How can a nanobody grip a surface where acidic side chains lie among oily ones? Covering oily groups releases water favorably, while covering a carboxylate costs energy unless a partner replaces its water. That is the problem posed by this site on a plasmid stabilization protein from Pseudomonadota. All structures here are computed, so read every effect on binding as a prediction, not a measurement.

Target sequence: MKLSYEFNPIAEIELEQAVEYYESLLPGKGQELLDVAEEAIDFICTHPEASECRRGNIRSKVLLPAHRWHYTIHYRIKGEMILILAFAHQKQQPYYWLSRQ

Starting nanobody (VHH): EVQLVESGGGLVQPGGSLRLSCAASGRSFSYFAMGWFRQAPGKGRELVASISRNGGSTYYPDSVEGRFTISRDNAKRMVYLQMNSLRAEDTAVYYCAASLIFSSSRSPLYWGQGTQVTVSS

Computed backbone of the complex, before any changes:
């Protein structure tokens, strides 16, 4: 059964910034990233416990293919809902999003 | 980022129709899914229609299904809500809203300022 999800507002802004960045490099590339992000979220909502649990109840899903996209989605399972805490570039400081609720 | 301005609200008799418009500005309109929410006096905001970024998918709750139709024109940066067979319980402030990944279970990232719709005889 597929869970519902919610974005932390900062995480959605991070995704927007990433989409705008890639679109500035090549028309259509931002759209491609958004499609890949949606696929990753669909996977998370369908298989919420398949991704590695790193800290307490926080899990991480690397965007695929990993050689093309350098982002990780960090999320928490809260009841029957997914809370997306970060859309993080892999060069960012680890756990910079940890205080997000 | 996107800025949203609604228009088209007003006073209408029960059974009548209104068409709301939402003009969007900003660099990223075509990447956003769009929705219309309403807020009746003393109630929270409720989603009444949403549409995917390319227009291929729409959603309506049962309370408005068959009466309301959302559409978008990405070339004109416009979102519309056609409201037919209006009832007194449709009286509310209507808000245009935007998110990159929009669903009925999520708070939108951007909101307009709202337009009043009043259904009364």
């Amino acid at each position: 059964m597929k869970l519902s999800y919610e974005f932390n507002p900062i995480a959605e802004i991070e995704l927007e910034q990433a989409v705008e960045y890639y679109e500035s490099l090549l028309p259509g590339k931002g759209q491609e990233l958004l499609d890949v992000a949606e696929e990753a979220i669909d996977f998370i909502c369908t298989h919420p416990e398949a991704s590695e649990c790193r800290r307490g109840n926080i899990r991480s899903k690397v965007l695929l293919p990993a050689h093309r996209w350098h982002y990780t989605i960090h999320y928490r399972i809260k009841g029957e809902m997914i809370l997306i805490l970060a859309f993080a570039h892999q060069k960012q400081q680890p756990y910079y999003w940890l205080s997000r609720q | 980022e996107v800025q949203l301005v609604e228009s088209g609200g007003g006073l209408v008799q029960p059974g009548g129709s209104l068409r709301l418009s939402c003009a969007a500005s900003g660099r990223s309109f075509s990447y956003f899914a769009m929705g219309w929410f309403r807020q009746a006096p003393g109630k929270g905001r409720e989603l009444v229609a949403s549409i995917s970024r390319n227009g291929g998918s729409t959603y309506y709750p049962d309370s408005v299904e068959g009466r309301f139709t959302i559409s978008r024109d990405n070339a004109k940066r416009m979102v519309y809500l056609q409201m037919n067979s209006l009832r007194a319980e449709d009286t509310a402030v209507y808000y245009c809203a935007a998110s990159l990944i929009f669903s009925s279970s999520r708070s939108p990232l951007y909101w307009g300022q709202g337009t009043q719709v009043t259904v009364s005889s």

Residues are numbered sequentially along each chain, without an antibody numbering scheme. Every mutation is in the binder, and each round is compared with the running best, initially the starting nanobody.

## Round 1: R53D/I101G

Q: The starting nanobody has no reliable placement on the target, so its Arg53 (CDR2) and Ile101 (CDR3) have no known partners. What does R53D/I101G do?

A: Predicted binding is weaker, and the pair is dropped. The placement remains uncertain, so contacts cannot say whether the charge reversal or the lost side chain matters.

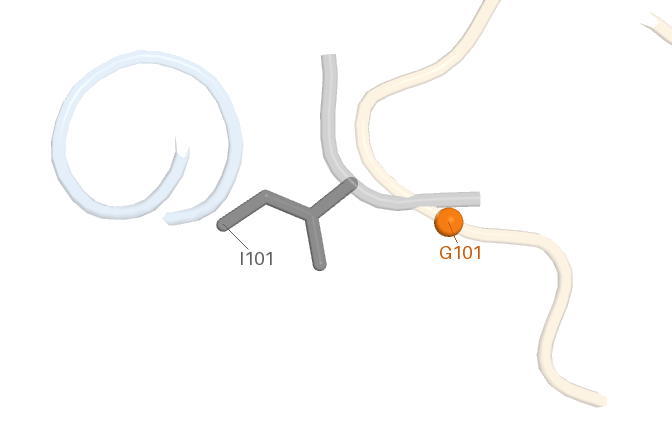
R53D/I101G, with the old binder laid onto the new pose and no target residue near enough to draw; close-ups show old side chains gray, new ones orange and target residues blue. Here and below, any dashes link polar atoms that lie close in one sampled model; only those that persist from model to model count as bonds in the text.

## Round 2: Y31V

Q: Binder Tyr31, in CDR1, also has no established partner. What happens when Y31V trades its ring for a small branched side chain?

A: Predicted binding is about the same, and the starting design stays. Neither version docks convincingly, which leaves little to interpret.

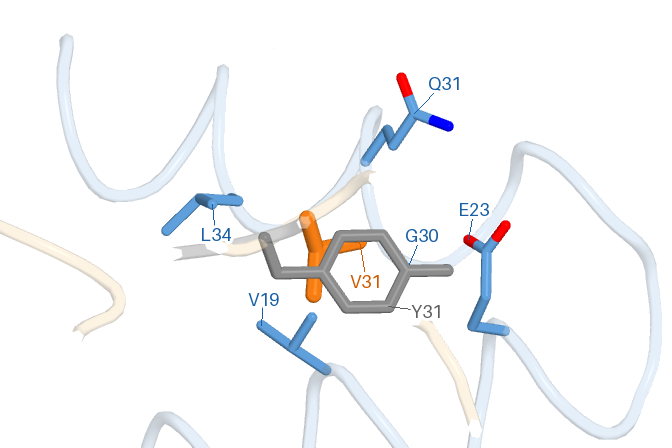
Y31V with target Val19, Glu23, Gln31 and Leu34.

## Round 3: I101F

Q: I101F puts an aromatic ring in place of binder Ile101, whose contacts are undefined. How does it fare?

A: Predicted binding is stronger, and this becomes the running best. The nanobody now has a definite pose, with Phe101 against target Tyr5, Phe7, Leu15, Leu34, Glu38 and Ile41. The ring probably fills this largely hydrophobic pocket between strand and helices better than isoleucine can, anchoring CDR3.

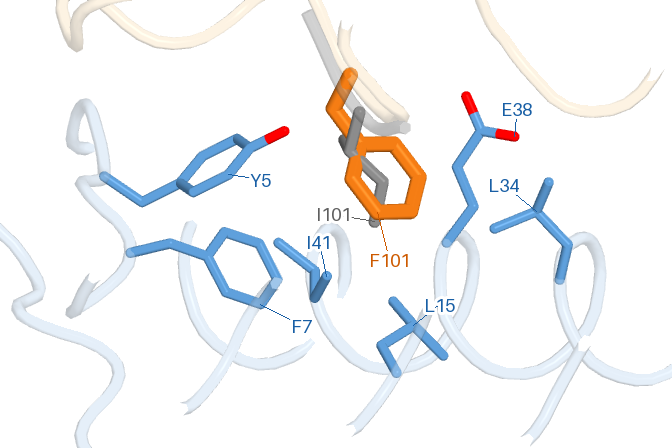
I101F with target Tyr5, Phe7, Leu15, Leu34, Glu38 and Ile41.

## Round 4: S99K

Q: In CDR3, binder Ser99 hydrogen-bonds to target Glu12. What follows when S99K offers that acid a positive charge?

A: Predicted binding is much weaker, so serine stays. The complex loses its defined pose. Despite the complementary charge, lysine may be too long for the space that serine occupies.

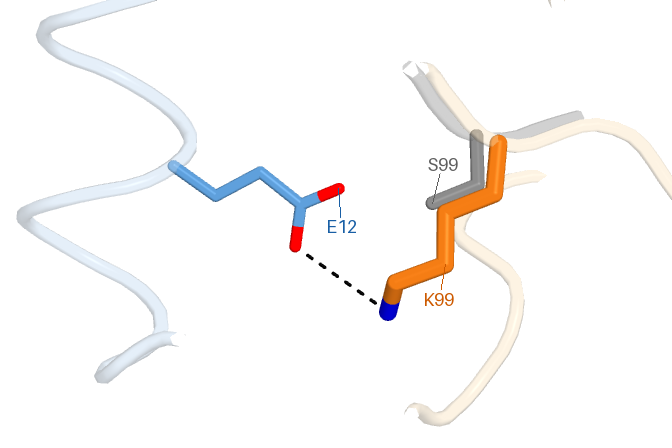
S99K with target Glu12.

## Round 5: L100T/S103M

Q: Binder Leu100 lies against target Glu12, Leu15 and Glu16, and its backbone hydrogen-bonds to Glu12. Nearby in CDR3, Ser103 only grazes target Tyr5. What does L100T/S103M bring?

A: The pair makes predicted binding much weaker and is discarded. No dependable pose remains. Threonine may cover the helix less well than leucine, but methionine could also be responsible.

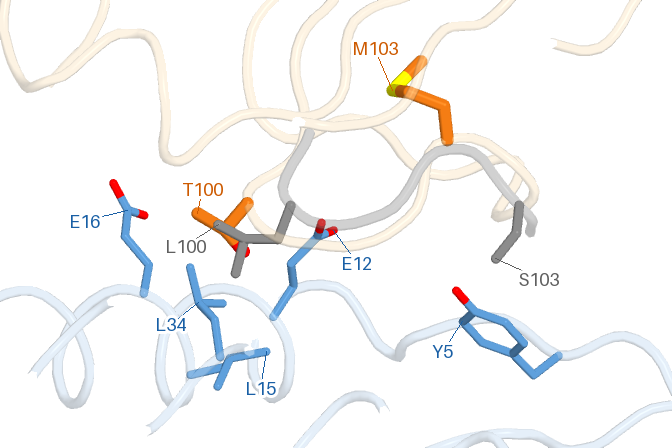
L100T/S103M with target Tyr5, Glu12, Leu15 and Glu16.

## Round 6: S28G

Q: Binder Ser28, in CDR1, rests on target Glu20. What if S28G removes its side chain?

A: Predicted binding hardly changes, and the running best stands. Gly28 makes no lasting contact, while binder Ser105 gains a hydrogen bond to target Glu6. The original contact seems dispensable at this stage.

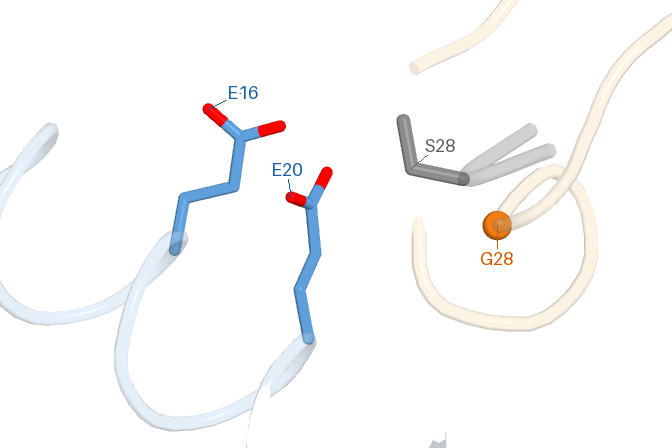
S28G with target Glu16 and Glu20.

## Round 7: Y110I

Q: Binder Tyr110, in CDR3, both leans on target Glu16 and hydrogen-bonds to it. How does Y110I compare?

A: Weaker binding is predicted, so tyrosine is retained. The pose becomes uncertain. Isoleucine has neither the flat ring nor the hydroxyl, and likely makes a poorer neighbor for a carboxylate.

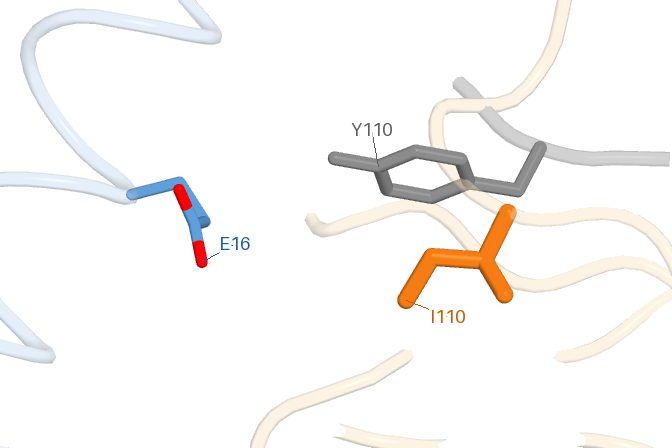
Y110I with target Glu16.

## Round 8: F101W/S103L

Q: Binder Phe101 occupies the pocket around target Phe7, Leu15 and Leu34, while Ser103 skims target Tyr5. What happens when F101W/S103L enlarges both?

A: Predicted binding is weaker, and neither mutation is kept. The model no longer settles on a placement. Tryptophan may overfill the pocket, or leucine may disturb the loop.

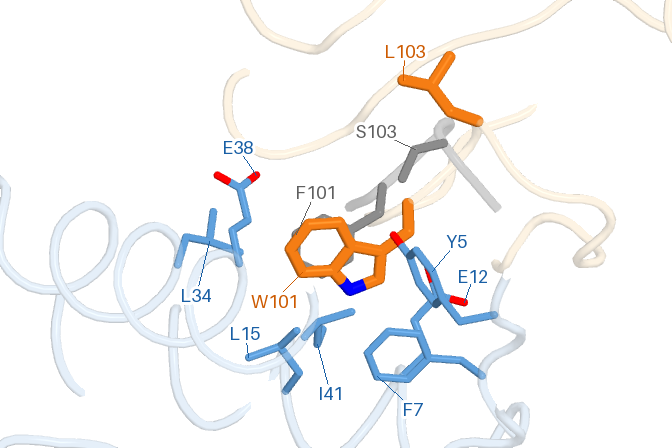
F101W/S103L with target Tyr5, Phe7, Leu15, Leu34 and Ile41.

## Round 9: L100I/F101Y

Q: Binder Leu100 contacts target Glu12, Leu15 and Glu16, beside Phe101 in its pocket. What comes of the conservative pair L100I/F101Y?

A: Predicted binding becomes much weaker, and the pair is set aside. Again the pose is unresolved. Branching near the backbone, which isoleucine shares with threonine, may fit poorly at position 100, or tyrosine may bury an unpaired hydroxyl. This round cannot separate the two.

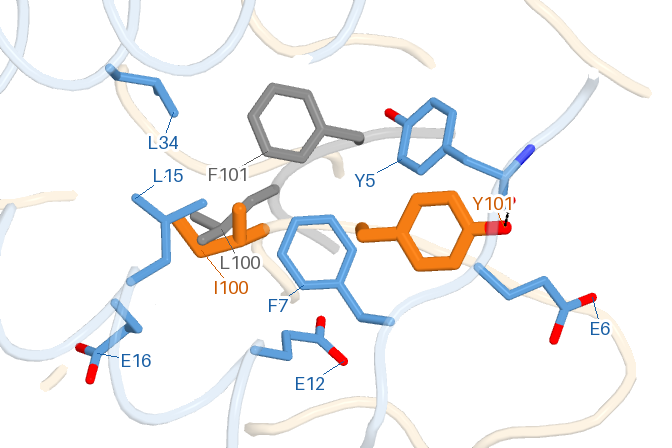
L100I/F101Y with target Tyr5, Phe7, Glu12, Leu15, Glu16 and Leu34.

## Round 10: L109G

Q: Binder Leu109, in CDR3, sits against target Glu12. What is the effect of L109G?

A: Much weaker binding is predicted, and leucine stays. The nanobody has no clear placement. Leucine probably covers the hydrocarbon part of the glutamate and helps brace CDR3, whereas glycine leaves a gap and adds flexibility.

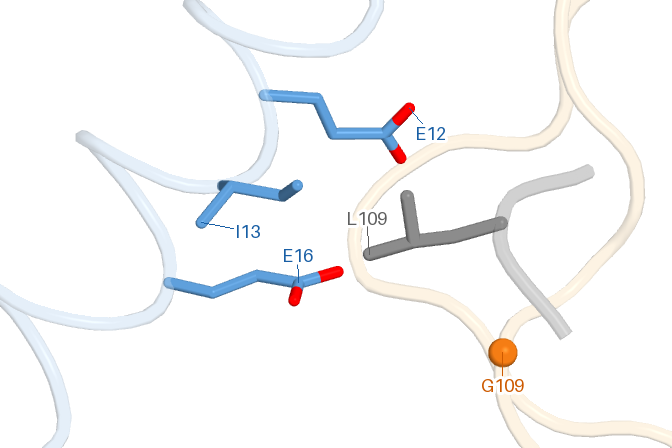
L109G with target Glu12, Ile13 and Glu16.

## Round 11: Y31L/F32Y

Q: In CDR1, binder Tyr31 touches target Val19 and Glu23, and Phe32 touches target Glu16. What does Y31L/F32Y do?

A: Predicted binding is stronger, and both mutations join the running best. Leu31 meets target Glu23 and Gln31. Tyr32 stays against Glu16 and adds hydrogen bonds to Glu16 and Glu20. Meanwhile, binder Glu1 loses a backbone hydrogen bond to Glu16, and Leu100 loses its packing against Glu12. Giving two acids a hydroxyl partner is a plausible benefit, though neither mutation is tested alone.

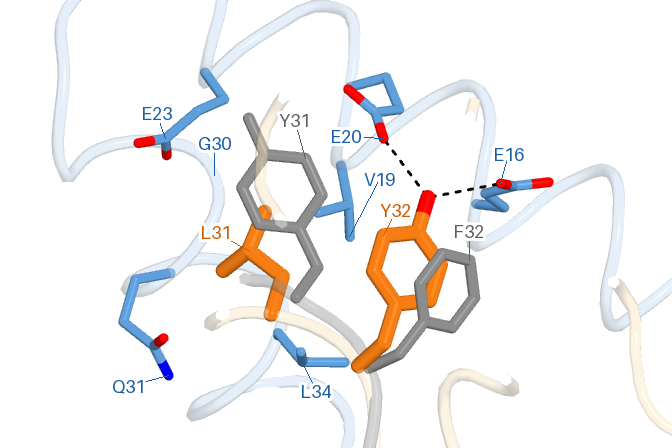
Y31L/F32Y with target Glu16, Val19, Glu20, Glu23 and Gln31.

## Round 12: L100F

Q: Binder Leu100 now contacts target Leu15, Glu16 and Leu34, and still has its backbone bond to Glu12. How does L100F fare?

A: Predicted binding is essentially unchanged, so leucine remains. Phe100 keeps those contacts and reaches target Val19, while binder Phe101 trades target Leu34 for Tyr5. The position appears to accept either of these large hydrophobic residues, neither of which branches next to the backbone.

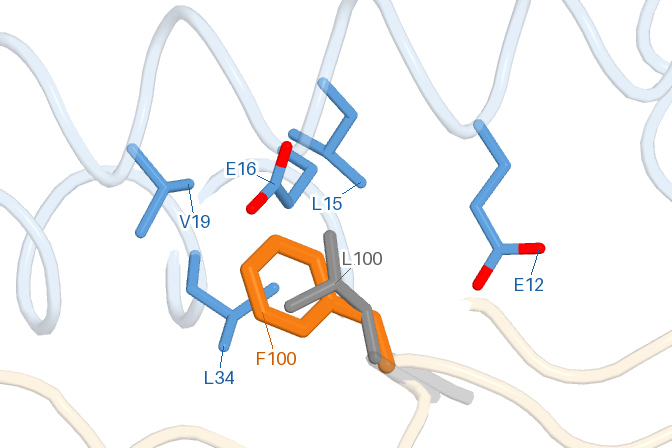
L100F with target Glu12, Leu15, Glu16, Val19 and Leu34.

## Round 13: L31V

Q: Binder Leu31 lies along target Glu23 and Gln31. What happens when L31V shortens it?

A: There is little difference in predicted binding, and Leu31 is kept. Val31 touches target Val19 and Gln31. Binder Arg27 reaches target Ser24 and binder Ser30 hydrogen-bonds to Gln31, while Phe101 leaves target Ile41. This part of CDR1 seems able to rearrange around side chains of different sizes.

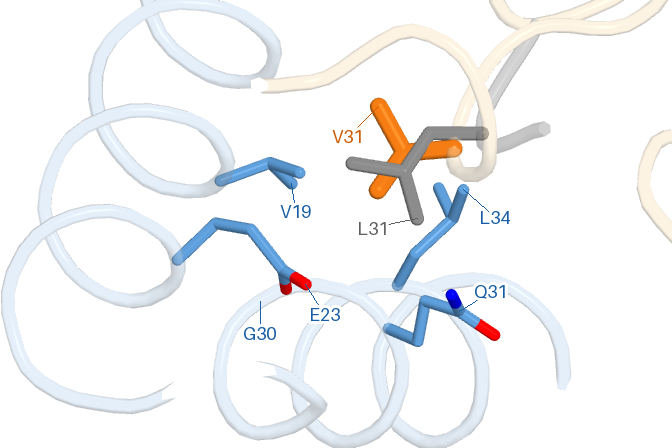
L31V with target Val19, Glu23 and Gln31.

## Round 14: A33S/F102L

Q: Neither binder Ala33 (CDR1) nor Phe102 (CDR3) touches the target consistently. What results from A33S/F102L?

A: Predicted binding is stronger, and both are carried forward. The new residues make no persistent target contact either. Binder Ser103 settles against target Tyr5, and Ser99 loses its hydrogen bond to target Glu12. These shifts do not explain the gain, which may come from loop shape.

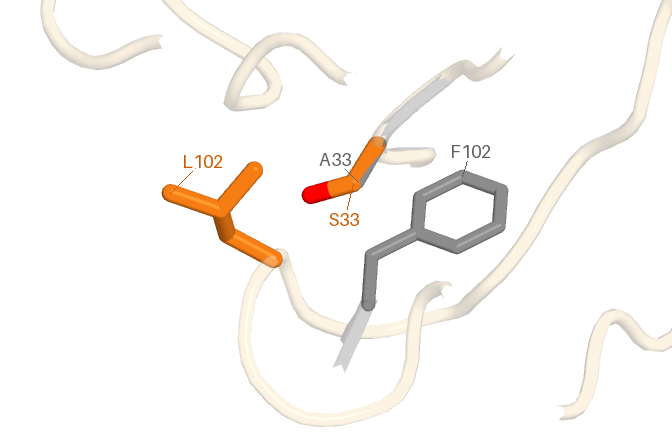
A33S/F102L, with the old binder laid onto the new pose and no target residue within drawing range.

## Round 15: R53L

Q: Binder Arg53 lies against target Leu34 and forms salt bridges with Asp35 and Glu38. What if R53L makes it purely hydrophobic?

A: Predicted binding is much weaker, and arginine stays. Leu53 reaches only target Gln31. Other contacts shift, including new ones from binder Arg106 to target Tyr5 and Glu6, but the lost salt bridges are the likeliest cause. Arginine suits this spot because its stem can cover a leucine while its tip pairs with two acids.

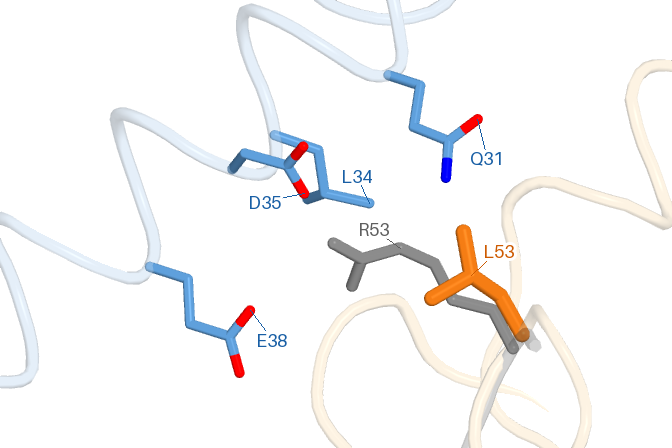
R53L with target Gln31, Leu34, Asp35 and Glu38.

## Round 16: S104A

Q: Binder Ser104, in CDR3, rests against target Tyr5. What does removing its hydroxyl with S104A do?

A: Stronger binding is predicted, giving a new running best. Ala104 keeps the Tyr5 contact and forms a backbone-to-backbone hydrogen bond with target Phe7. Binder Ser28 gains a hydrogen bond to target Glu20, and Ser99 and Ser105 to Glu12, although binder residues 31, 101 and 103 each lose a contact. A methyl group probably lets the loop lie more snugly along the target's strand.

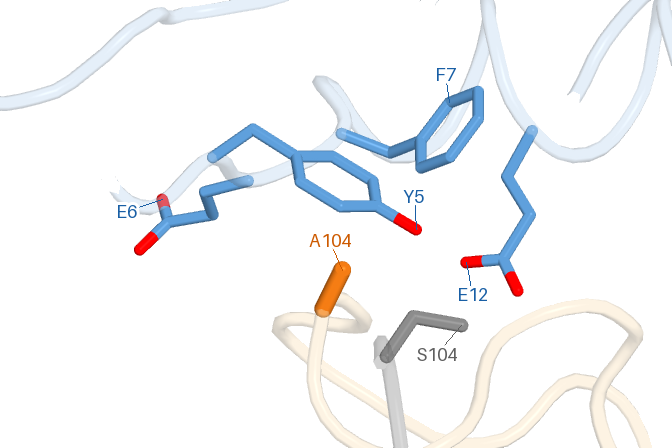
S104A with target Tyr5, Glu6, Phe7 and Glu12.

## Round 17: R106S

Q: Binder Arg106, in CDR3, contacts target Glu6 and Pro9, forms a salt bridge with Glu6, and hydrogen-bonds to the backbone of target Gln101. How does R106S compare?

A: Predicted binding is weaker, so Arg106 is retained. Ser106 makes no stable contact, and binder Ala104 loses its hold on target Tyr5 and Phe7. Arginine's reach and charge likely help fasten this stretch of loop to the strand.

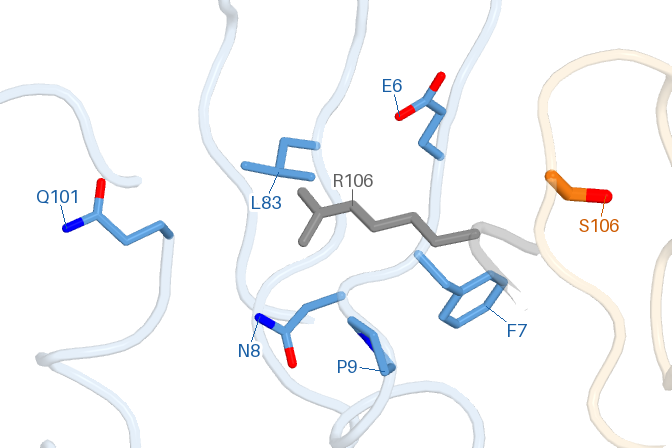
R106S with target Glu6, Phe7, Pro9 and Gln101.

## Round 18: R53L with Ala104

Q: Binder Arg53 still meets target Leu34, Asp35 and Glu38. What does R53L do with Ala104 in place?

A: Once more, predicted binding is much weaker and the mutation is dropped. Leu53 touches only target Gln31, and binder Ala104 loses its contacts with target Tyr5 and Phe7. The same result in two backgrounds supports a role for the salt bridges.

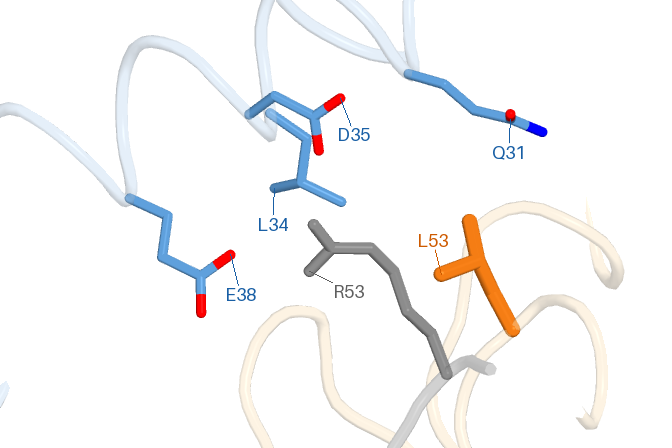
R53L with target Gln31, Leu34, Asp35 and Glu38.

## Round 19: S105D

Q: Binder Ser105, in CDR3, hydrogen-bonds to target Glu12. What follows from S105D?

A: Predicted binding turns much weaker, and serine stays. Asp105 only brushes target Glu6, and binder Ala104 again parts from target Tyr5 and Phe7. Replacing a hydrogen-bond donor with a negative charge near two glutamates probably pushes the loop away.

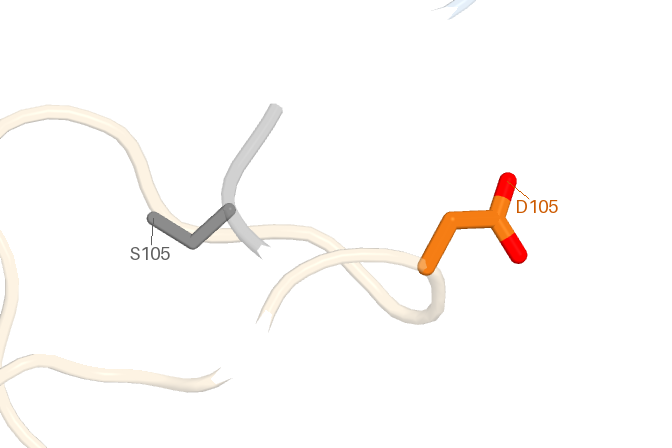
S105D, with the old binder laid onto the new pose and no target residue close enough to show.

## What this target wants

The best design overall comes from round 16 and carries Y31L/F32Y/A33S/I101F/F102L/S104A. Its predicted binding is much stronger than the starting nanobody's, and its modeled interface is well defined.

Final sequence: EVQLVESGGGLVQPGGSLRLSCAASGRSFSLYSMGWFRQAPGKGRELVASISRNGGSTYYPDSVEGRFTISRDNAKRMVYLQMNSLRAEDTAVYYCAASLFLSASRSPLYWGQGTQVTVSS

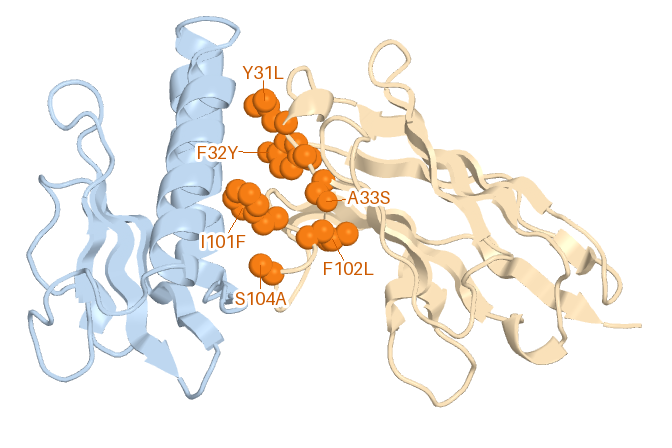
The whole final complex, with the target pale blue, the binder pale orange and side chains that differ from the start as orange spheres.

The predictions favor a hydrophobic center in CDR3. Binder Phe101 fills the pocket beside target Phe7, Leu15 and Leu34, with leucine or phenylalanine next to it at position 100. Ala104 brings the binder's backbone against the target's strand, and Leu109 lies over target Glu12 and Glu16.

Around that center, they favor a partner for the target's acids. Binder Arg53 pairs with Asp35 and Glu38, and Arg106 with Glu6. The hydroxyls of binder Tyr32 and Tyr110 suit the patch around target Glu16 and Glu20, while the small Ser99 and Ser105 serve Glu12. Binder positions 28 and 31 appear more forgiving.

The predictions argue against removing either arginine, stripping away Leu109 or Tyr110, or placing an acid at position 105. Positive charge also needs a suitable position, as lysine at 99 suggests. Tryptophan or tyrosine at 101, and threonine or isoleucine at 100, are doubtful choices, though each appears only alongside another mutation.